User: A methionine on a strand, flanked by a helix, marks this site on UDP-N-acetyl-D-mannosamine dehydrogenase. How does a 91-residue minibinder meet it?

Target sequence: MLHEIHNLDVCVLGLGAVGLPTALYIKDKGLNVYGYDISEKAVKRASSRGLRASVRWDDIPACDVYVICVSTLLKDDGSPDMDPVFDVCEKISEKMKRSSLVSIESTIVPGTCRKVYNEILNRKGFLVHVPHRYWEGDPVNYGVRQTRVIGGINDASLEKGVHFYGRVLDIPLHMVSEIEVAELCKIAENAYRYVQIAFAEELKMICKALKLDFEEVREACNTKWNIEILEARKGIGGHCLPKDVRYFIHLKPDLAIISRAATKVDEIYRKRIVKGSL

Starting binder: MTVEELERDLDRLEREMDRALDRGAGEPEFFALLRDAIRFFRRAQDAFREAKRRYGDGGNRDFRRLRRRFRRLMRRFSRVLNSFLRRFSQR

Co-folded model of the target and the binder:
Amino acid sequence: MLHEIHNLDVCVLGLGAVGLPTALYIKDKGLNVYGYDISEKAVKRASSRGLRASVRWDDIPACDVYVICVSTLLKDDGSPDMDPVFDVCEKISEKMKRSSLVSIESTIVPGTCRKVYNEILNRKGFLVHVPHRYWEGDPVNYGVRQTRVIGGINDASLEKGVHFYGRVLDIPLHMVSEIEVAELCKIAENAYRYVQIAFAEELKMICKALKLDFEEVREACNTKWNIEILEARKGIGGHCLPKDVRYFIHLKPDLAIISRAATKVDEIYRKRIVKGSL
Amino acid sequence: MTVEELERDLDRLEREMDRALDRGAGEPEFFALLRDAIRFFRRAQDAFREAKRRYGDGGNRDFRRLRRRFRRLMRRFSRVLNSFLRRFSQR
Repeated sequence: MLHEIHNLDVCVLGLGAVGLPTALYIKDKGLNVYGYDISEKAVKRASSRGLRASVRWDDIPACDVYVICVSTLLKDDGSPDMDPVFDVCEKISEKMKRSSLVSIESTIVPGTCRKVYNEILNRKGFLVHVPHRYWEGDPVNYGVRQTRVIGGINDASLEKGVHFYGRVLDIPLHMVSEIEVAELCKIAENAYRYVQIAFAEELKMICKALKLDFEEVREACNTKWNIEILEARKGIGGHCLPKDVRYFIHLKPDLAIISRAATKVDEIYRKRIVKGSL
Repeated sequence: MTVEELERDLDRLEREMDRALDRGAGEPEFFALLRDAIRFFRRAQDAFREAKRRYGDGGNRDFRRLRRRFRRLMRRFSRVLNSFLRRFSQR
């Protein structure tokens, strides 16, 4: 009942592994939700879950809130590719109200929101960055309703975002004073995770060289109150970690010494896995 | 912003948070506090950047002390924020 007094029209752009659960969560809060994706397969999947979704931007009405969950990529040269975010922001700019809130949940490099607001949205409406933390592996515990970092392009945007995410969606928040802090936060936490896994891989290689059991060493280390050495498996995979550590390195390659070394460790480790020498 | 002004604003925001918690502030009072806190975040960060430019990294004892207090206060504000928002959402 109280959720329905918030008669907001919300569009979720990008209906993949993060965007679809996000759109369904917002729908369950009683809001009017529309989905947009360029993929017919993604739209069919979303529609089978009861979501009003389309591949045609013209089918989406002007909304009060736009939530961007499109994938961000790497270019062929390994540099960050923000074009999917820019493309949907251009579509939003054509249609949005002066009062609309735009939220980027996609992982982006610092400076992306400022460029979007100044150059694509032409400073119309409100813009926040609320990096997603959705984990497909355990959506019950690590789903949409985790504590989220939120940054606003300006004070009014941050207030609007806190109202939408905190009050309307019942999502716990951690405010930051600059939107670039929110942008860096996501890629920094995933770069840190990458480094942690790379350390475990390095330890496993050292254990092999010393003829010691990696898991026994790891378990012994992990009895210390402030140590958690992660598992070393078949290399650092997935869509997020390899991409995000490279976003992090790209920001200041000369300063990202540990992160660059971690990518070298994973490269060496993967080669040893293929050769069967671990 | 001077050291004295920044310290007074820190004191004021902390007292306002304490009062809001003690009284169980309603939505309008809480969102007024939020608005003040957001404005203060920006102004304080601007003051710390100016102090760094003027005195160098760690060159002024008073600004270093206030920066540490500011960080603690903002961490506390995040918890207060979520406490109030949860209460309003649960109804």

Expert: Binder helices 2 and 3 lie against that residue, the target's Met175, and the neighbouring helix bearing Val162, His163 and Arg167. All structures and binding outcomes here are computational estimates, not measurements. Each mutant is built from and compared with the reference, the best design so far.

User: Any binding penalty from changing the binder's arginine 42 to proline?

Expert: Yes, a predicted penalty. Arg42 on helix 2 forms a salt bridge with target Asp155, whereas proline makes no lasting contact. Losing the charge probably hurts, and proline may also distort the helix.

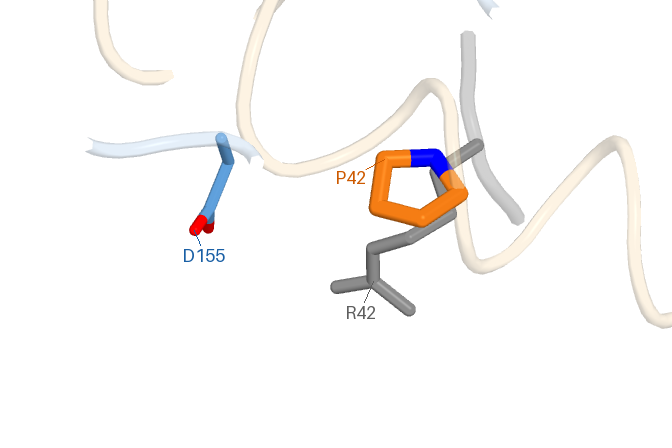
Arginine 42 to proline beside target Asp155, with the old side chain gray, the new one orange and the target blue. Each close-up shows one of several predicted models, with close polar atoms joined by dashes; the discussion ignores those that don't recur across predictions.

User: Does phenylalanine 31 to methionine impair binding?

Expert: Yes, modelled binding is impaired. Phe31 on helix 2 rests against target His163, which methionine only grazes. A flat ring probably covers the histidine better than a flexible chain.

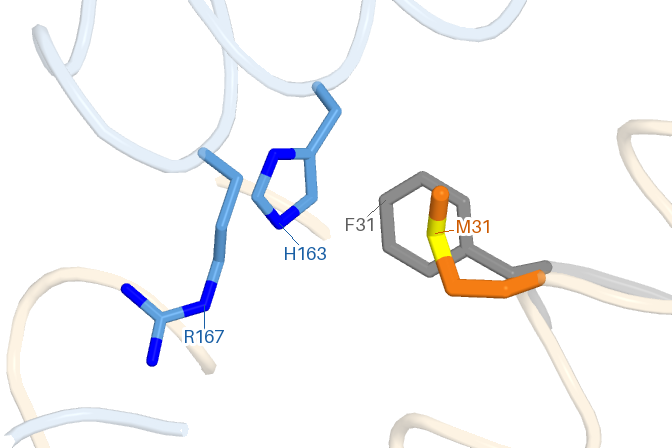
Phenylalanine 31 to methionine, with target His163 and Arg167.

User: Would phenylalanine 31 to alanine with arginine 91 to aspartate bind better or worse?

Expert: Worse than the reference, by prediction. Alanine removes the ring against target His163, while the binder's terminal Arg91 only brushes target Leu2. The mutant cannot be placed reliably, so its contacts are unknown and neither substitution can be blamed alone.

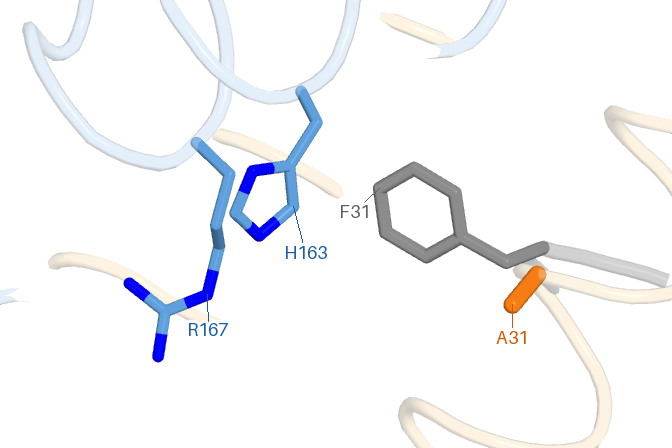
Phenylalanine 31 to alanine, with target His163 and Arg167.

User: Any penalty from leucine 34 to glutamate?

Expert: Yes, weaker binding is expected. Leu34 on helix 2 touches target Val162 and Met175. The mutant's position is uncertain, but burying a charge against these nonpolar side chains is probably costly.

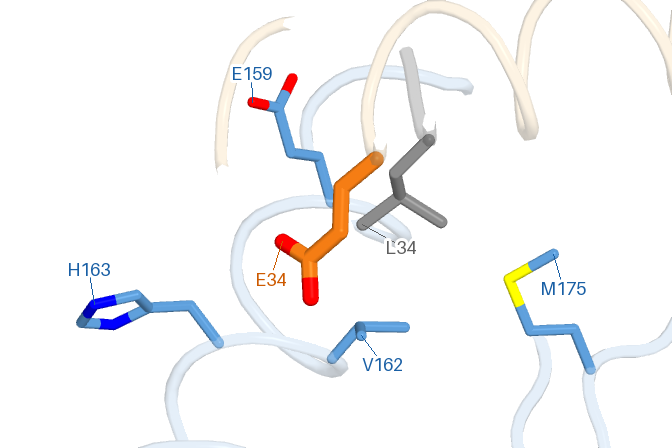
Leucine 34 to glutamate, overlaid on the reference pose, with target Glu159, Val162, His163 and Met175.

User: Does leucine 85 to isoleucine weaken binding?

Expert: Yes, in the prediction it does. Leu85 on helix 3 lies against target Gly166 and Arg167. Isoleucine keeps Gly166 but trades Arg167 for Asp170, and binder Ser89 loses its hydrogen bond to the Arg167 backbone. Branching nearer the main chain may spoil the fit.

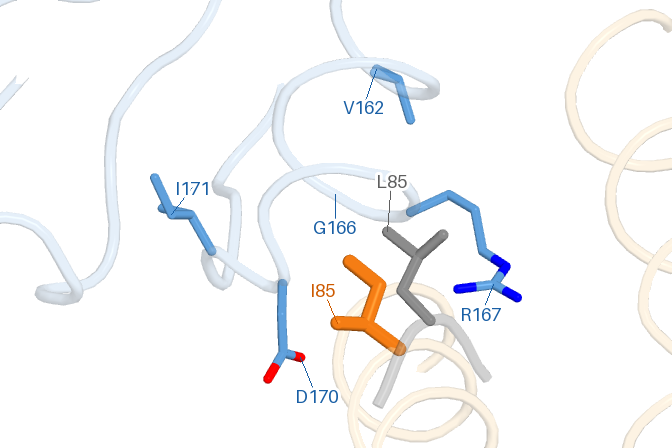
Leucine 85 to isoleucine, with target Gly166, Arg167 and Asp170.

User: Would serine 78 to asparagine bind better or worse?

Expert: Better, as predicted binding goes, and it becomes the reference. Ser78 on helix 3 hardly reaches the target strand. Asparagine contacts His174 and Met175 there and hydrogen-bonds to the Met175 backbone, so its longer polar side chain appears to bridge the gap.

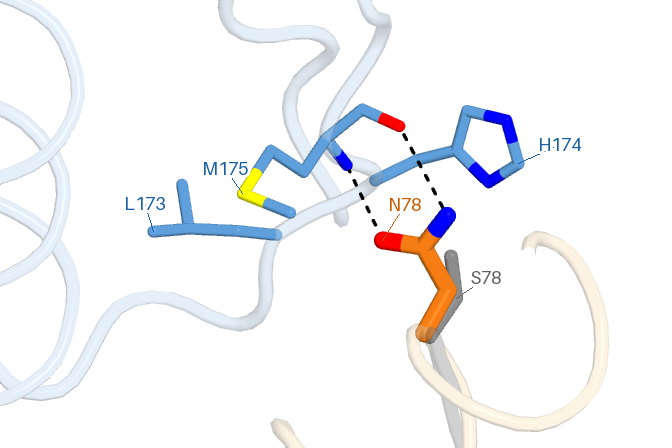
Serine 78 to asparagine, with target Leu173, His174 and Met175.

User: Any penalty from methionine 74 to glutamine with leucine 85 to tyrosine?

Expert: Yes, a large computed penalty. In the reference, Met74 on helix 3 touches target Val176 and Ser177, and Leu85 meets target Gly166 and Arg167. No dependable arrangement emerges for the mutant. Tyrosine may be too bulky, but this pair cannot establish that.

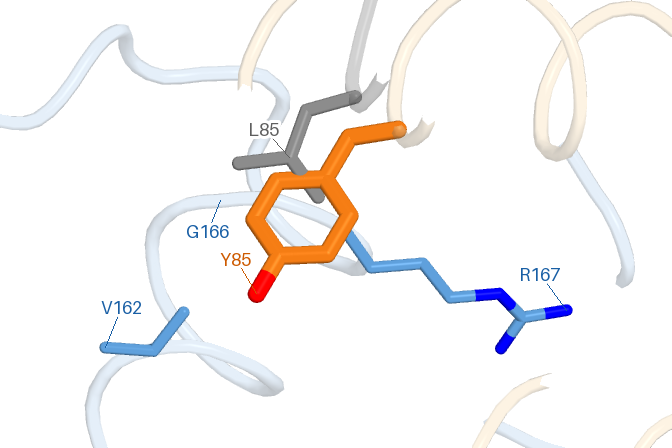
Leucine 85 to tyrosine, with target Val162, Gly166 and Arg167.

User: Does leucine 66 to phenylalanine with methionine 74 to glutamine impair binding?

Expert: No, predicted binding improves, and both carry forward. Position 66 on helix 3 has no persistent target contact either way, and Gln74 gives up target Val176 and Ser177. Among other shifts, binder Phe30 gains target His163 and Arg167, but the contacts offer no clear explanation. Since Gln74 is tolerated here, Tyr85 looks the likelier problem in the previous mutant.

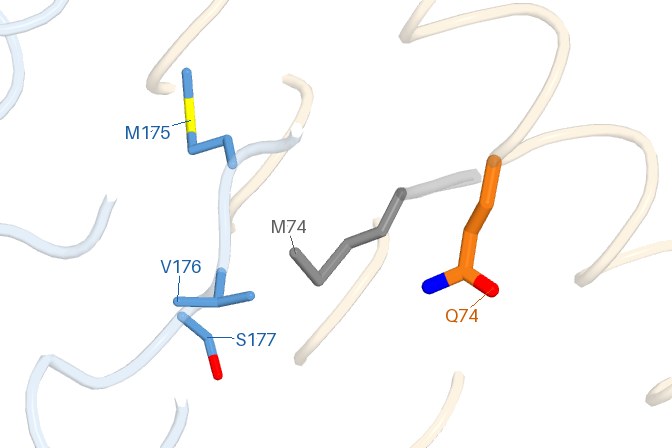
Methionine 74 to glutamine, with target Met175, Val176 and Ser177.

User: Would glutamate 27 to phenylalanine with arginine 91 to lysine bind better or worse?

Expert: Worse than the reference, as modelled. Glu27 on helix 2 touches target Met1 and forms a salt bridge with Arg167. Phenylalanine lies against target Glu4 and Arg167 without pairing charges, and Lys91 loses the faint contact with target Leu2. The missing salt bridge is a plausible cause, though not isolated.

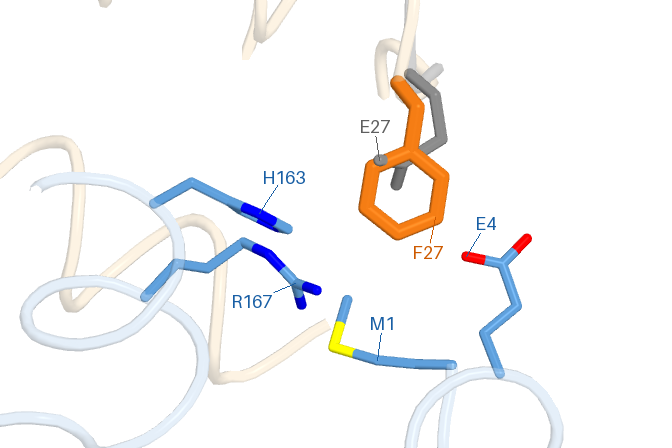
Glutamate 27 to phenylalanine, with target Met1, Glu4 and Arg167.

User: Any penalty from isoleucine 38 to alanine with phenylalanine 88 to isoleucine?

Expert: Yes, a large one is predicted. Ile38 on helix 2 spans target Asp155, Leu158 and Glu159, while alanine reaches only Glu159. On helix 3, Ile88 engages target Arg167 more closely than phenylalanine does, adding a backbone hydrogen bond. However, the binder shifts and its Arg35 loses the salt bridge to Glu159. Lost bulk at 38 may be what unseats it.

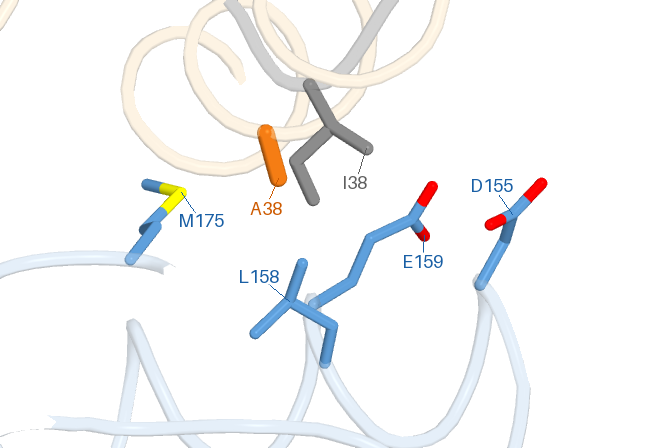
Isoleucine 38 to alanine, with target Asp155, Leu158, Glu159 and Met175.

User: Does phenylalanine 31 to arginine with leucine 85 to glutamine impair binding?

Expert: Yes, computed binding is severely impaired. Arg31 keeps contact with target His163 and adds a salt bridge to Glu159. Gln85 keeps target Gly166 and hydrogen-bonds to the Arg167 backbone, but loses leucine's contact with Val162. The new polar bonds apparently cannot replace the nonpolar fit.

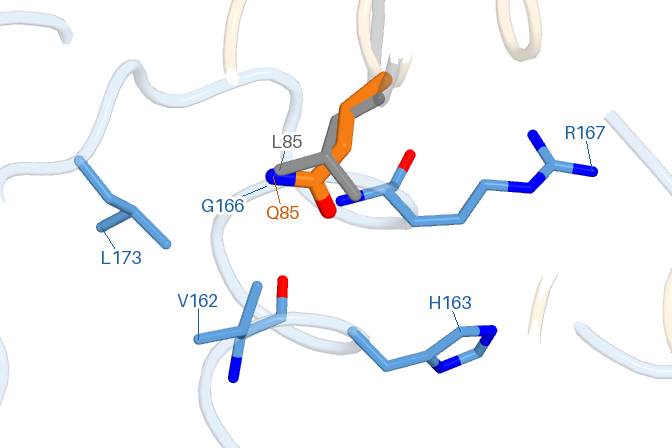
Leucine 85 to glutamine, with target Val162, Gly166 and Arg167.

User: Would phenylalanine 41 to leucine with leucine 81 to serine bind better or worse?

Expert: Far worse, the prediction says. Phe41 on helix 2 covers target Met175, Val176 and Ser177, and leucine misses Val176. Position 81 on helix 3 only skims Met175 either way. These small differences hardly explain the drop, though serine might also loosen the binder's own core.

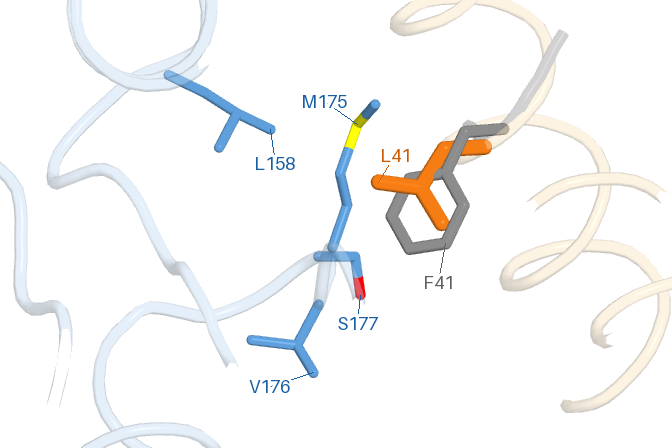
Phenylalanine 41 to leucine, with target Leu158, Met175, Val176 and Ser177.

User: Any penalty from phenylalanine 41 to alanine with leucine 85 to asparagine?

Expert: Yes, a heavy predicted penalty. Ala41 loses target Val176 and Ser177 and scarcely reaches Met175. Asn85 keeps target Gly166 and Arg167 but loses Val162. Both substitutions remove nonpolar surface, so either could contribute.

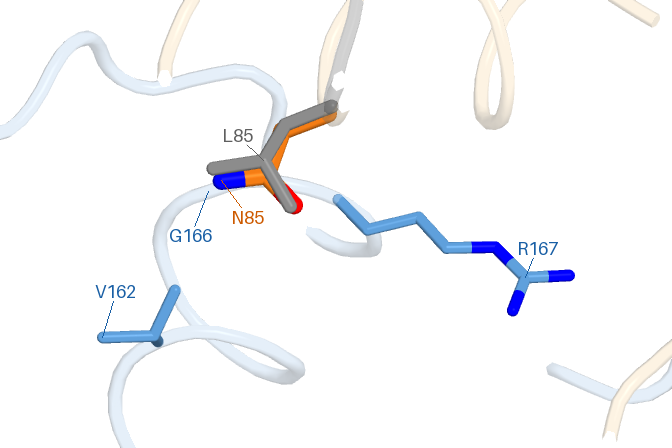
Leucine 85 to asparagine, with target Val162, Gly166 and Arg167.

User: Does leucine 21 to phenylalanine with phenylalanine 30 to tyrosine impair binding?

Expert: No, modelled binding improves, making this the reference. Tyr30 on helix 2 keeps the ring contacts with target His163 and Arg167 and adds a hydrogen bond to His163. Binder Phe77 and Leu81 also settle against target Met175, although Asn78 loses a hydrogen bond to target His174. Position 21 on helix 1 stays off the interface. The tyrosine hydroxyl may explain the gain, but Phe21 could help indirectly.

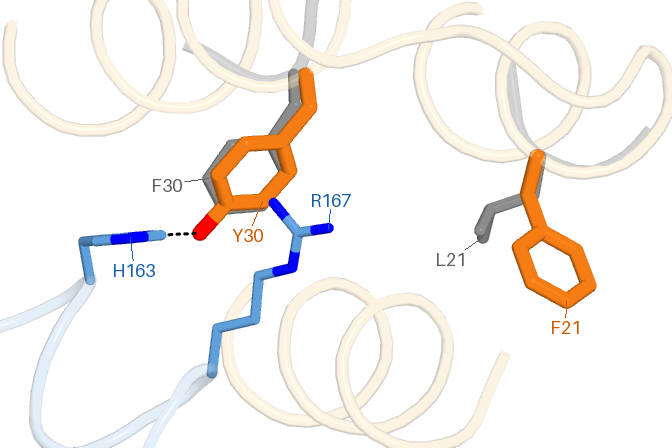
Phenylalanine 30 to tyrosine and leucine 21 to phenylalanine, with target His163 and Arg167.

User: Would aspartate 18 to asparagine bind better or worse?

Expert: Neither; predicted binding is about the same, so the reference stays. Neither residue at this helix 1 position engages the target, which probably makes the charge unimportant.

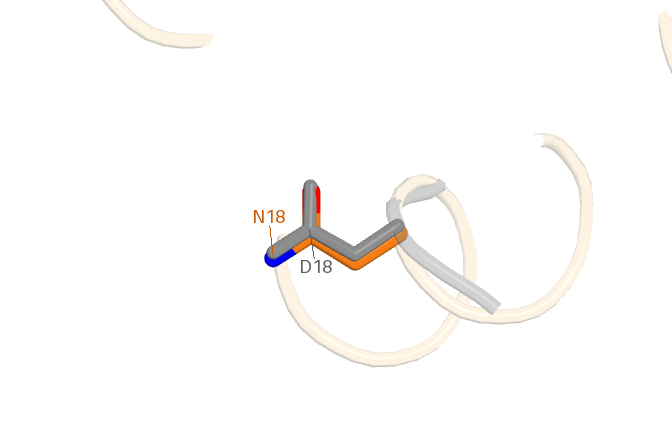
Aspartate 18 to asparagine, with no target residue near enough to draw.

User: Any penalty from alanine 25 to valine with arginine 54 to alanine?

Expert: None is predicted, and no bonus either, so neither is kept. Position 25 in a loop and position 54 on helix 2 lack lasting target contacts both before and after.

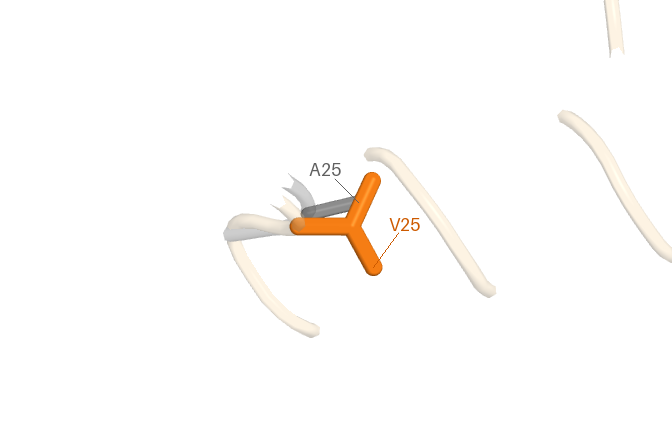
Alanine 25 to valine, with no target residue close enough to show.

User: Which design comes out best, and what does this target want?

Expert: The best carries leucine 21 to phenylalanine, phenylalanine 30 to tyrosine, leucine 66 to phenylalanine, methionine 74 to glutamine and serine 78 to asparagine. It is predicted to bind far better than the start, with a confidently modelled interface.

Its sequence: MTVEELERDLDRLEREMDRAFDRGAGEPEYFALLRDAIRFFRRAQDAFREAKRRYGDGGNRDFRRFRRRFRRLQRRFNRVLNSFLRRFSQR

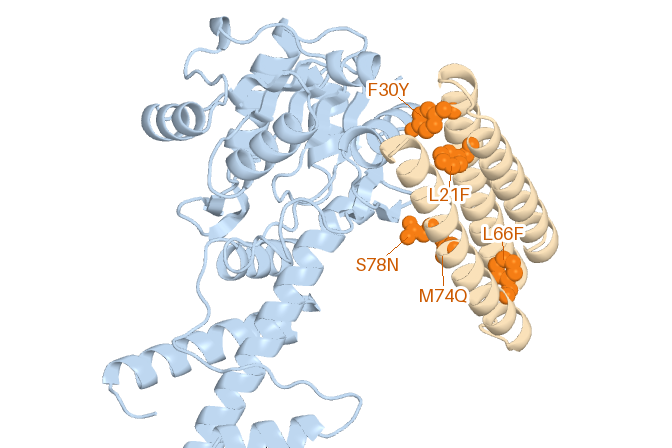
The whole final complex, with the target pale blue, the binder pale orange and side chains that differ from the start as orange spheres.

The predictions favor a nonpolar centre, with binder Leu34, Ile38, Phe41, Leu81 and Leu85 covering the patch around target Leu158, Val162, Gly166 and Met175, and the Phe31 ring against target His163. Around it they favor well-placed polar groups: Asn78 for the target strand, Arg42 for target Asp155, and probably Tyr30 for target His163 and Glu27 for target Arg167. Support for positions 27, 30, 38, 41 and 81 comes only from paired substitutions.

They disfavor proline at 42, a negative charge at 34, losing the ring at 31, and smaller or more polar side chains in the centre. At 85 shape seems to matter as well, since even isoleucine is predicted to bind worse than leucine.